Student: What is the target, and where does the binder sit?

Tutor: It is a peptidase M20 dimerisation domain-containing protein from Gemella, possibly just one domain of it. The binder, a nanobody, covers a helix, a strand and the loop joining them. All complexes here are computer models, and the binding outcomes are predictions drawn from them, not measurements.

Student: The target sequence is: MHTYLVNIFGKGGHGAEPHEAIDTTVITGEFVRKTAKYKNIEIISVKSGAAFNVISGKAEINLKTDNLEQLKSILASLLIYYGEQTRFEIIDI

The starting nanobody is: QLQLVESGGGLVQAGGSMRLSCAASRNDPDLLVGWHRQAPGKQRELVAKILREFTAYADSVKGRFTISRDNTKNTVYLQMNSLKVEDTAVYYCAARNLFSLRTYWGQGTQVTVSS

In silico complex, binder last:
């Protein structure tokens, strides 16, 4: 079992428009839901959101898994449907 | 540095088929590859994209176009069936690694559909 930090980057910016922040939060929610069926993936913590009036372009997910390629495949399945400015990082911690 | 070379374009009659190829200069299993097209006087639009085994299509081409990848050849294909005159455009391959925002573009290949 390895501990990974998964960073998901999307479009962010200042403003009162919530749809930009929802994109990052929606991706995080879908990730948590999709991984819940896998016994080999344990979500440790999730951080998504921003101060009022700032649309977050980043989500941080700490998790444990023994299958990095499975993790990449799950992320790819989510990210194919989100905009061209969406990317992620996977850091072994 | 990633280089992309498109091929397979040309002239085809409406109702016909054509396959475009996008050859990448290096093997990258986390490469998001998209086909875009630009008709004269119109904005460039996404047609189809592929990342690993996952694909997505523009509504205007669903059921007619299929994107696929051969990792042994570092090549992405766009199979275009039931072609229409409105599919006439320059088709561009674009790619970026999943972990980066830098997008690389091919030179484009002309597809002309005649009635």
């Amino acid at each position: 079992m390895h501990t990974y930090l998964v960073n998901i980057f999307g479009k962010g910016g200042h403003g009162a428009e919530p749809h930009e922040a929802i994109d990052t939060t929606v991706i995080t929610g879908e990730f948590v839901r999709k991984t819940a069926k896998y016994k080999n993936i344990e979500i440790i913590s999730v951080k998504s959101g921003a101060a009022f009036n700032v649309i977050s372009g980043k989500a941080e997910i700490n998790l444990k898994t023994d299958n990095l390629e499975q993790l990449k495949s799950i992320l790819a399945s989510l990210l194919i449907y989100y905009g061209e400015q969406t990317r992620f990082e996977i850091i072994d911690i | 540095q990633l280089q992309l070379v498109e091929s397979g374009g040309g002239l085809v009659q409406a109702g016909g088929s054509m396959r475009l190829s996008c050859a990448a200069s290096r093997n990258d299993p986390d490469l998001l590859v998209g086909w875009h097209r630009q008709a004269p006087g119109k904005q460039r639009e996404l047609v189809a994209k592929i990342l690993r085994e996952f694909t997505a299509y523009a509504d205007s081409v669903k059921g007619r176009f299929t994107i696929s990848r051969d990792n042994t050849k570092n090549t992405v294909y766009l199979q275009m069936n039931s072609l229409k005159v409105e599919d006439t455009a320059v088709y561009y391959c674009a790619a970026r690694n999943l972990f980066s925002l830098r997008t690389y573009w091919g030179q484009g290949t002309q597809v002309t559909v005649s009635s």

Each variant puts substitutions into the parent, the best nanobody so far. What about p.Asp30Thr, p.Leu32Gly and p.Leu98Val? In CDR1, Asp30 forms a salt bridge with target Lys72 and Leu32 grazes target Ile80. In CDR3, Leu98 rests against target Leu79 and Phe88.

Tutor: Predicted binding is much weaker, and the nanobody cannot be placed reliably. Shrinking both leucines may remove hydrophobic support, but no single substitution can be blamed.

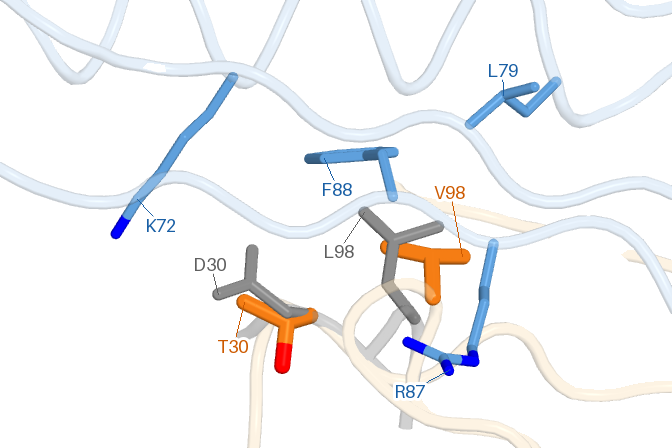
Binder p.Leu98Val and p.Asp30Thr, with old side chains gray, new ones orange, and target Lys72, Leu79 and Phe88 blue. In every panel, a dashed line is a polar contact in that particular model; a bond that most other predictions lack is treated as absent in the text.

Student: And p.Thr55Val in CDR2? Thr55 only brushes target Ile80 and Tyr81.

Tutor: It is predicted to be tolerated, without benefit, so the parent stays. Valine still skims target Ile80, and binder Leu98 gains a backbone hydrogen bond with target Phe88. The threonine hydroxyl seems dispensable.

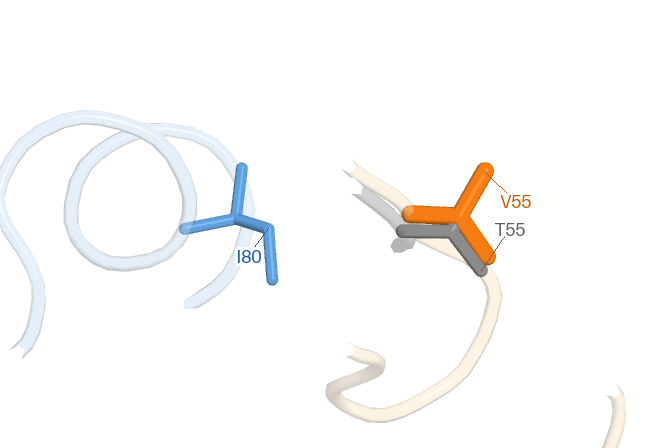
Binder p.Thr55Val beside target Ile80.

Student: What of p.Glu53Tyr, p.Phe54Val and p.Leu101Tyr? Glu53 hydrogen-bonds to target Ser73, Phe54 covers target Ala76, Ser77 and Ile80, and Leu101 in CDR3 meets target Gln85 and Arg87.

Tutor: Together they are predicted to impair binding. Tyr53 has no lasting contact, Val54 and binder Arg52 both lose target Ala76, and Tyr101 keeps only target Arg87. A looser hold on the helix may be responsible.

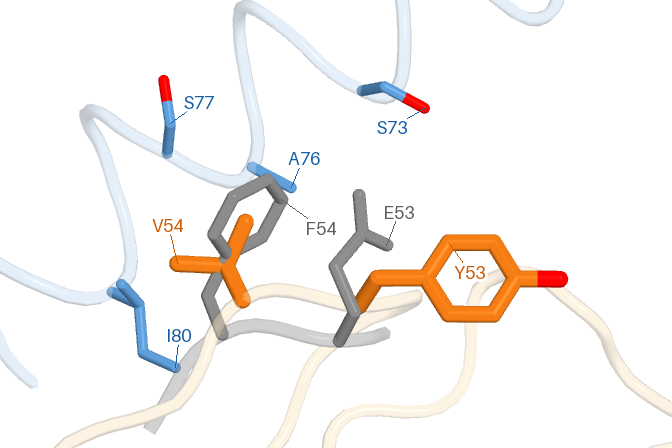
Binder p.Phe54Val and p.Glu53Tyr with target Ser73, Ala76, Ser77 and Ile80.

Student: How about p.Arg52Tyr, p.Leu98Ile and p.Thr103Ala? Arg52 in CDR2 pairs with target Glu69 and lies along Lys72, Ser73 and Ala76. Leu98 touches target Leu79 and Phe88, while Thr103 in CDR3 has no stable partner.

Tutor: Predicted binding is about the same, and the parent is retained. Tyr52 keeps target Lys72 and Ala76 without the salt bridge. Ile98 loses target Leu79 but bonds to the Phe88 backbone, and Ala103 stays free. Gains and losses may cancel.

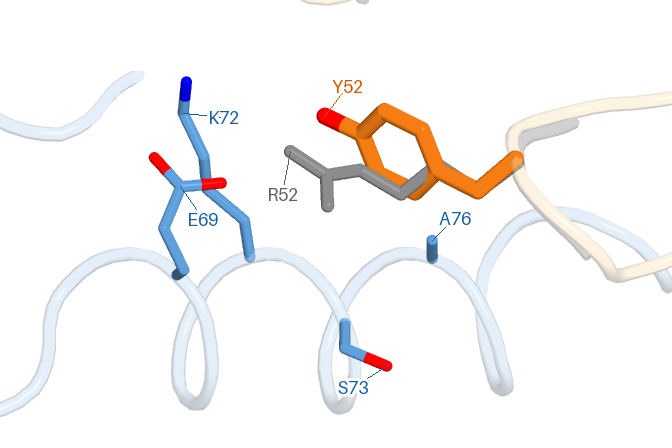
Binder p.Arg52Tyr with target Glu69, Lys72, Ser73 and Ala76.

Student: And p.Phe54His, p.Ala56Gly and p.Thr103Arg? Phe54 covers target Ala76, Ser77 and Ile80, Ala56 in CDR2 grazes that isoleucine, and Thr103 is unengaged.

Tutor: This variant is predicted to be advantageous and becomes the parent. His54 preserves the packing and hydrogen-bonds to target Ser73 at both side chain and backbone. Arg103 forms a salt bridge with target Glu84, while Gly56 remains marginal. A polar ring and a complementary charge could both help, though their shares are unknown.

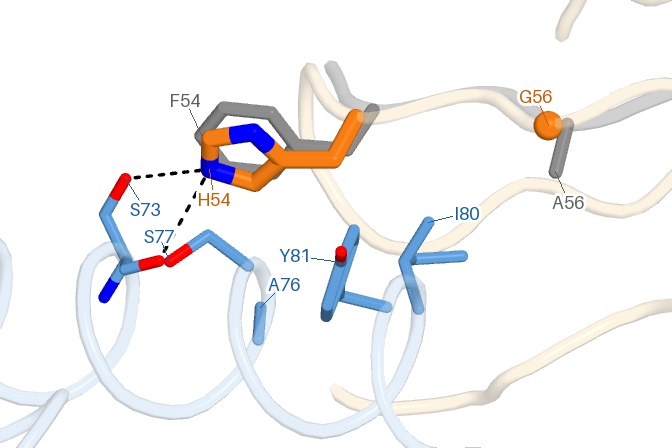
Binder p.Phe54His and p.Ala56Gly with target Ser73, Ala76, Ser77 and Ile80.

Student: What does p.Leu101Tyr do alone? In this parent, Leu101 leans on target Arg87.

Tutor: Predicted binding is stronger, so it is carried forward. Tyr101 lies against target Thr86 and Arg87 and hydrogen-bonds to the Gln85 backbone. A broad ring bearing a hydroxyl probably suits this polar stretch. The earlier setback involving this tyrosine therefore likely reflects its companion substitutions.

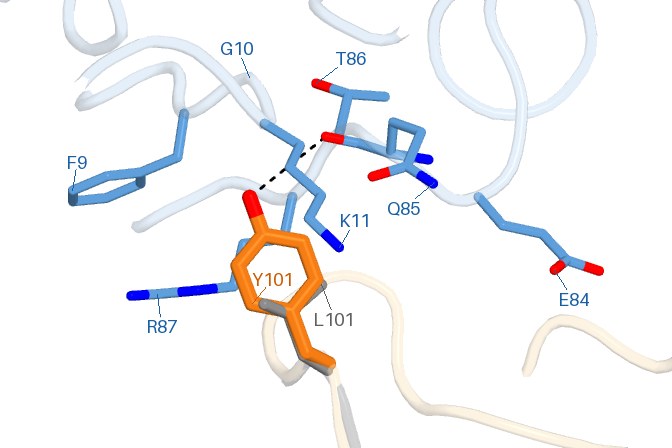
Binder p.Leu101Tyr with target Gln85, Thr86 and Arg87.

Student: What about p.Arg52Tyr, p.Leu98Ile and p.Tyr101Ile? Arg52 pairs with target Glu69, Leu98 now contacts target Leu75, Leu79 and Phe88, and Tyr101 spans target Gln85 to Arg87.

Tutor: The combination is predicted to be severely damaging. Tyr52 lacks the salt bridge, Ile98 loses target Leu75, and Ile101 hardly reaches target Arg87. Since the first two appear in a tolerated variant, losing Tyr101 is the leading suspect, although the parent differs.

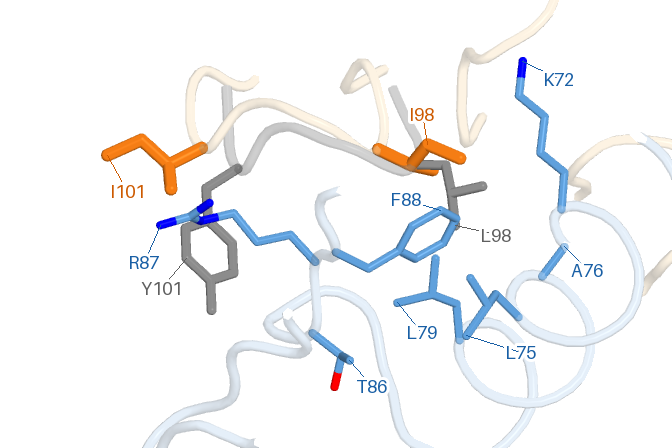
Binder p.Leu98Ile and p.Tyr101Ile with target Leu75, Leu79, Arg87 and Phe88.

Student: And p.Leu51Asp, p.Leu98Tyr and p.Phe99Leu? Leu51 in CDR2 sits on target Ala76, Leu79 and Ile80, Leu98 on target Leu75, Leu79 and Phe88, and Phe99 in CDR3 on target Lys72, Phe88 and Ile90.

Tutor: They are predicted to impair binding greatly. No dependable arrangement emerges, so the new contacts are unknown. Placing a carboxylate against a hydrophobic surface is plausibly costly, and tyrosine may crowd position 98.

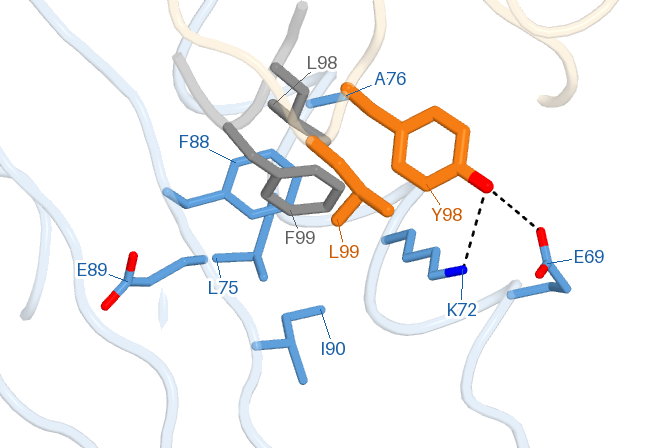
Binder p.Leu98Tyr and p.Phe99Leu with target Lys72, Leu75, Phe88 and Ile90.

Student: How do p.Lys49Ile, p.Phe99Gln and p.Ser100Gln fare? Lys49 in CDR2 touches target Ile80 and bonds to its backbone, Phe99 meets target Lys72, Phe88 and Ile90, and Ser100 skims target Arg87.

Tutor: Predicted binding is far weaker. Ile49 keeps the packing but loses the hydrogen bond, Gln99 retains only target Phe88, and Gln100 stays peripheral. Binder Tyr101 also loses its bond to target Gln85. Lost polar anchors and reduced aromatic packing may both matter.

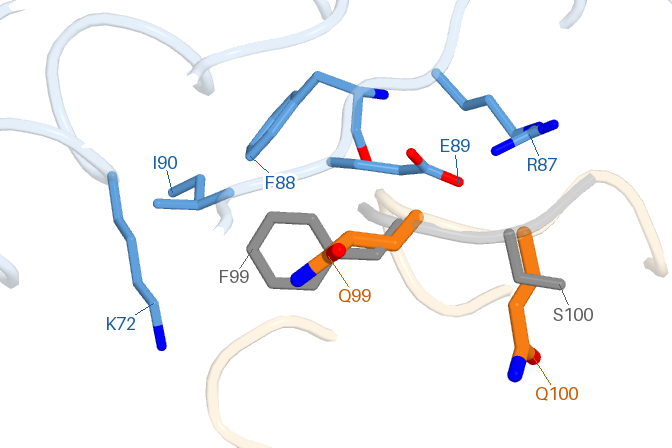
Binder p.Phe99Gln and p.Ser100Gln with target Lys72, Arg87, Phe88 and Ile90.

Student: What of p.His54Phe, p.Arg96Lys and p.Tyr101Asp? His54 bonds to target Ser73 and Tyr101 to target Gln85. Arg96 in CDR3 touches target Leu79 and bonds to the Glu84 and Thr86 backbones.

Tutor: This set is predicted to be highly damaging. Phe54 loses the bonds to target Ser73, and Lys96 keeps its backbone bonds but leaves target Leu79. Asp101 gives up target Gln85 and Thr86 while forming a salt bridge with Arg87. That new charge pair apparently cannot offset the losses.

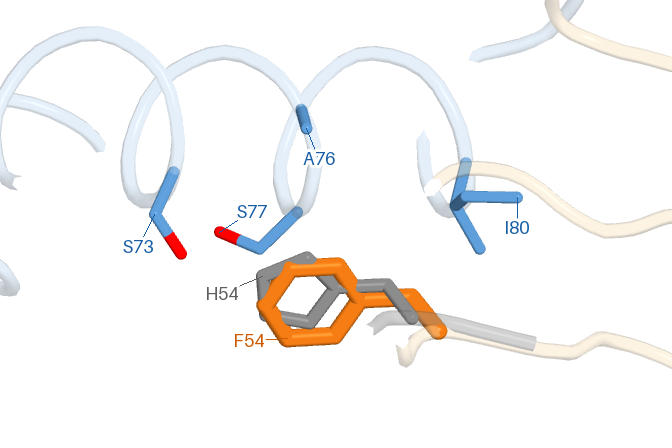
Binder p.His54Phe with target Ser73, Ala76, Ser77 and Ile80.

Student: And p.Arg52Tyr, p.Phe99Leu and p.Tyr101Gly? Arg52 reaches target Glu69, Lys72 and Ala76, Phe99 target Lys72, Phe88 and Ile90, and Tyr101 target Gln85 to Arg87.

Tutor: Much weaker binding is predicted, with no trustworthy placement of the nanobody. Removing both rings from CDR3 may undermine its grip on the target strand.

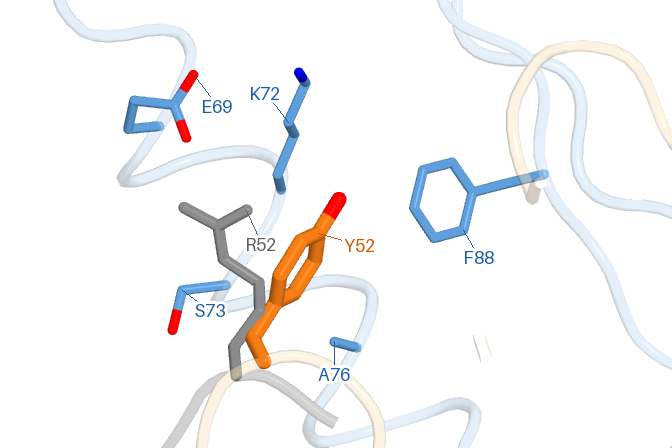
Binder p.Arg52Tyr with target Glu69, Lys72 and Ala76.

Student: What about p.Leu51Met, p.Ser100Tyr and p.Arg103Ser? Leu51 contacts target Ala76, Leu79 and Ile80, Ser100 brushes target Arg87, and Arg103 pairs with target Glu84.

Tutor: These are predicted to impair binding sharply. Met51 keeps the same partners and Tyr100 still makes little contact, but Ser103 loses the salt bridge and binder Arg96 leaves target Leu79. The missing bridge is a plausible cause, though the contacts may not explain so large a drop.

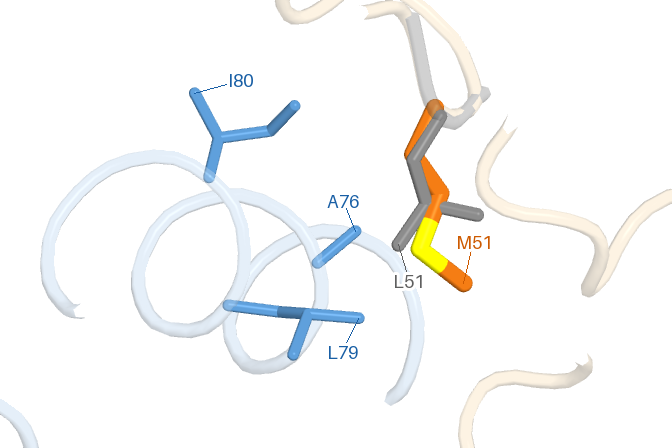
Binder p.Leu51Met with target Ala76, Leu79 and Ile80.

Student: How about p.Leu32Asp, p.Arg52Lys and p.Phe99Tyr? Leu32 now rests on target Leu79, Arg52 pairs with target Glu69, and Phe99 touches target Lys72, Phe88 and Ile90.

Tutor: The variant is predicted to be very damaging. Lys52 preserves the salt bridge, but Asp32 scarcely reaches target Leu79 and Tyr99 keeps only target Phe88. Binder Lys49 and Arg96 also lose bonds to the target backbone. Added polarity probably sits poorly against these hydrophobic residues.

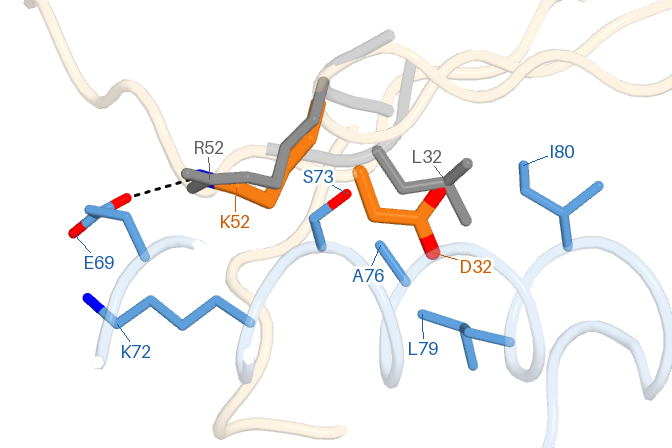
Binder p.Arg52Lys and p.Leu32Asp with target Glu69, Lys72 and Leu79.

Student: And p.Glu53Ser, p.His54Gln and p.Gly56Val? Glu53 and His54 both hydrogen-bond to target Ser73, while Gly56 grazes target Ile80.

Tutor: Predicted binding is weaker. Neither Ser53 nor Gln54 bonds to target Ser73, although Val56 settles against Ile80. Binder Tyr101 shifts its bonding from target Gln85 to the Phe9 and Lys11 backbones. Extra packing seems a poor trade for the serine bonds.

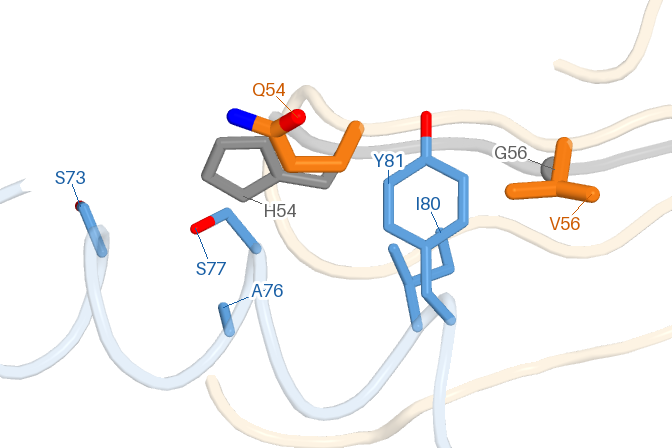
Binder p.His54Gln and p.Gly56Val with target Ser73, Ser77 and Ile80.

Student: What of p.Glu53Gly, p.Leu98Ile and p.Tyr101Ile? Glu53 bonds to target Ser73, Leu98 meets target Leu75, Leu79 and Phe88, and Tyr101 covers target Gln85 to Arg87.

Tutor: They are predicted to be damaging. Gly53 has no steady partner, Ile98 again misses target Leu75, and Ile101 holds only target Arg87. Isoleucine, branched near the backbone and without a hydroxyl, may lack the reach at 98 and the bonding at 101.

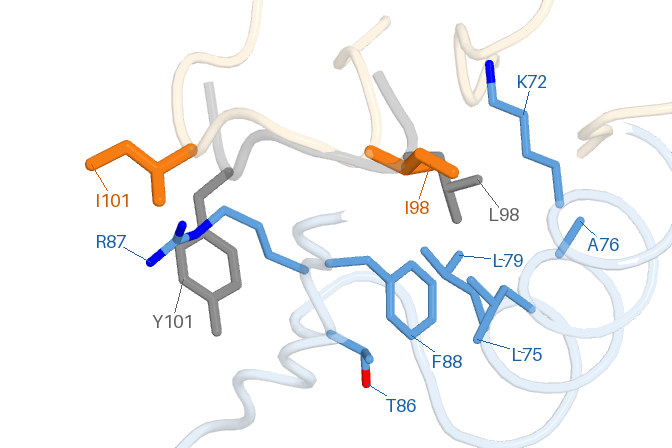
Binder p.Leu98Ile and p.Tyr101Ile with target Leu75, Thr86, Arg87 and Phe88.

Student: And p.Arg52Tyr, p.Asn97Ser and p.Leu98Met? Arg52 pairs with target Glu69 and touches Lys72 and Ala76, Asn97 in CDR3 has no lasting contact, and Leu98 meets target Leu75, Leu79 and Phe88.

Tutor: This variant is predicted to improve binding and becomes the parent. Tyr52 lies along target Lys72, Ser73 and Ala76, and Ser97 remains unengaged. Met98 keeps target Leu75 and Phe88, including the backbone bond to the latter. The ring and the flexible methionine may fit more comfortably, but the contacts do not clearly explain the gain: the salt bridge and some packing against target Leu79 and Ile80 disappear.

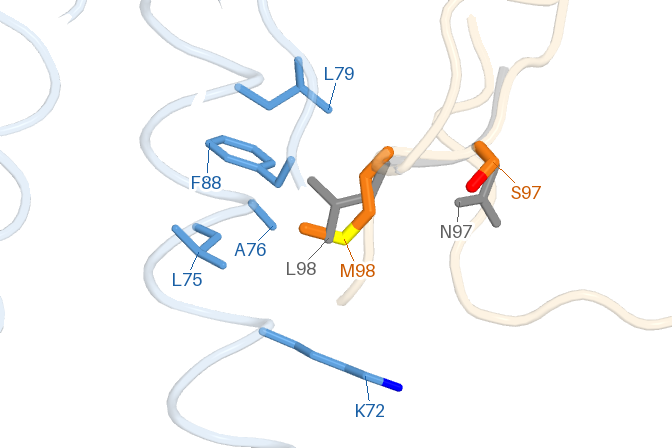
Binder p.Leu98Met and p.Asn97Ser with target Leu75, Leu79 and Phe88.

Student: What does p.Tyr52Asp do? Tyr52 covers target Lys72, Ser73 and Ala76.

Tutor: Weaker binding is predicted, so the parent stays. Asp52 merely brushes target Ser73, and binder Glu53 loses its bond to that serine. Despite the nearby target Lys72, no salt bridge forms with Asp52, which suggests that reach and packing matter more here than negative charge.

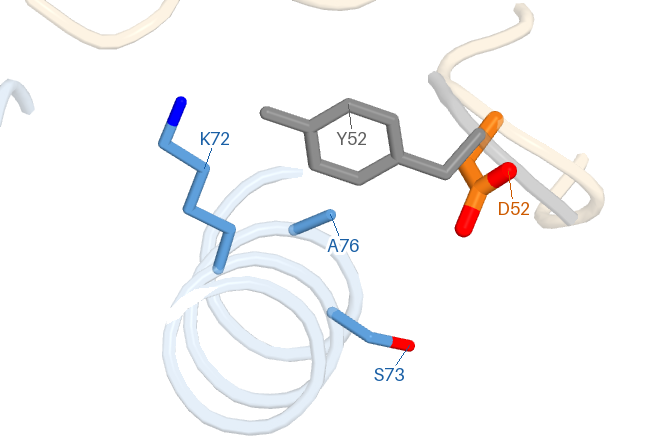
Binder p.Tyr52Asp with target Lys72, Ser73 and Ala76.

Student: Which design is best overall?

Tutor: The one carrying p.Arg52Tyr, p.Phe54His, p.Ala56Gly, p.Asn97Ser, p.Leu98Met, p.Leu101Tyr and p.Thr103Arg. Its predicted binding is far stronger than that of the starting nanobody, and its interface is modelled with confidence.

Its sequence is: QLQLVESGGGLVQAGGSMRLSCAASRNDPDLLVGWHRQAPGKQRELVAKILYEHTGYADSVKGRFTISRDNTKNTVYLQMNSLKVEDTAVYYCAARSMFSYRRYWGQGTQVTVSS

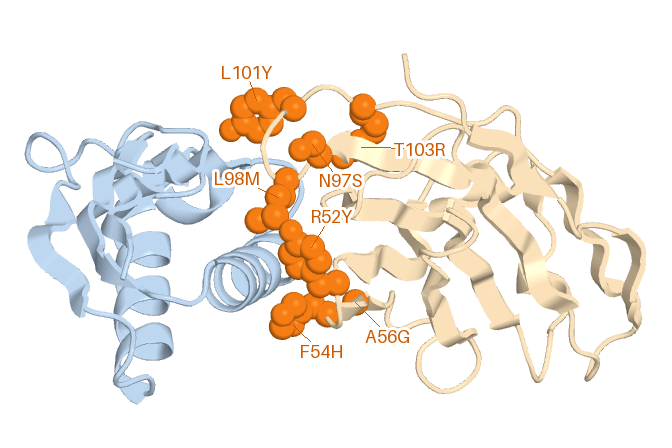
The whole final complex, with the target pale blue, the binder pale orange and side chains that differ from the start as orange spheres.

Student: So what does this target want from a binder?

Tutor: Along the target helix, the predictions favor packing combined with hydrogen bonds: a large side chain such as tyrosine at binder position 52, Glu53 and His54 engaging target Ser73, and Lys49 reaching the backbone of target Ile80. They favor hydrophobic residues in the middle, with binder Leu32 and Leu51 against the helix, methionine or leucine at 98 against target Leu75 and Phe88, and Phe99 against target Phe88 and Ile90.

At the target loop, they favor binder Tyr101 and Arg96 bonding to the backbone, and Arg103 pairing with target Glu84. Variants that put aspartate at 32, 51, 52 or 101, remove the rings at 99 and 101, or give up bonds to target Ser73 are predicted to bind more weakly, so those changes look best avoided. The preferences at 52 and 101 have support from single substitutions, while the rest are inferred from combined ones.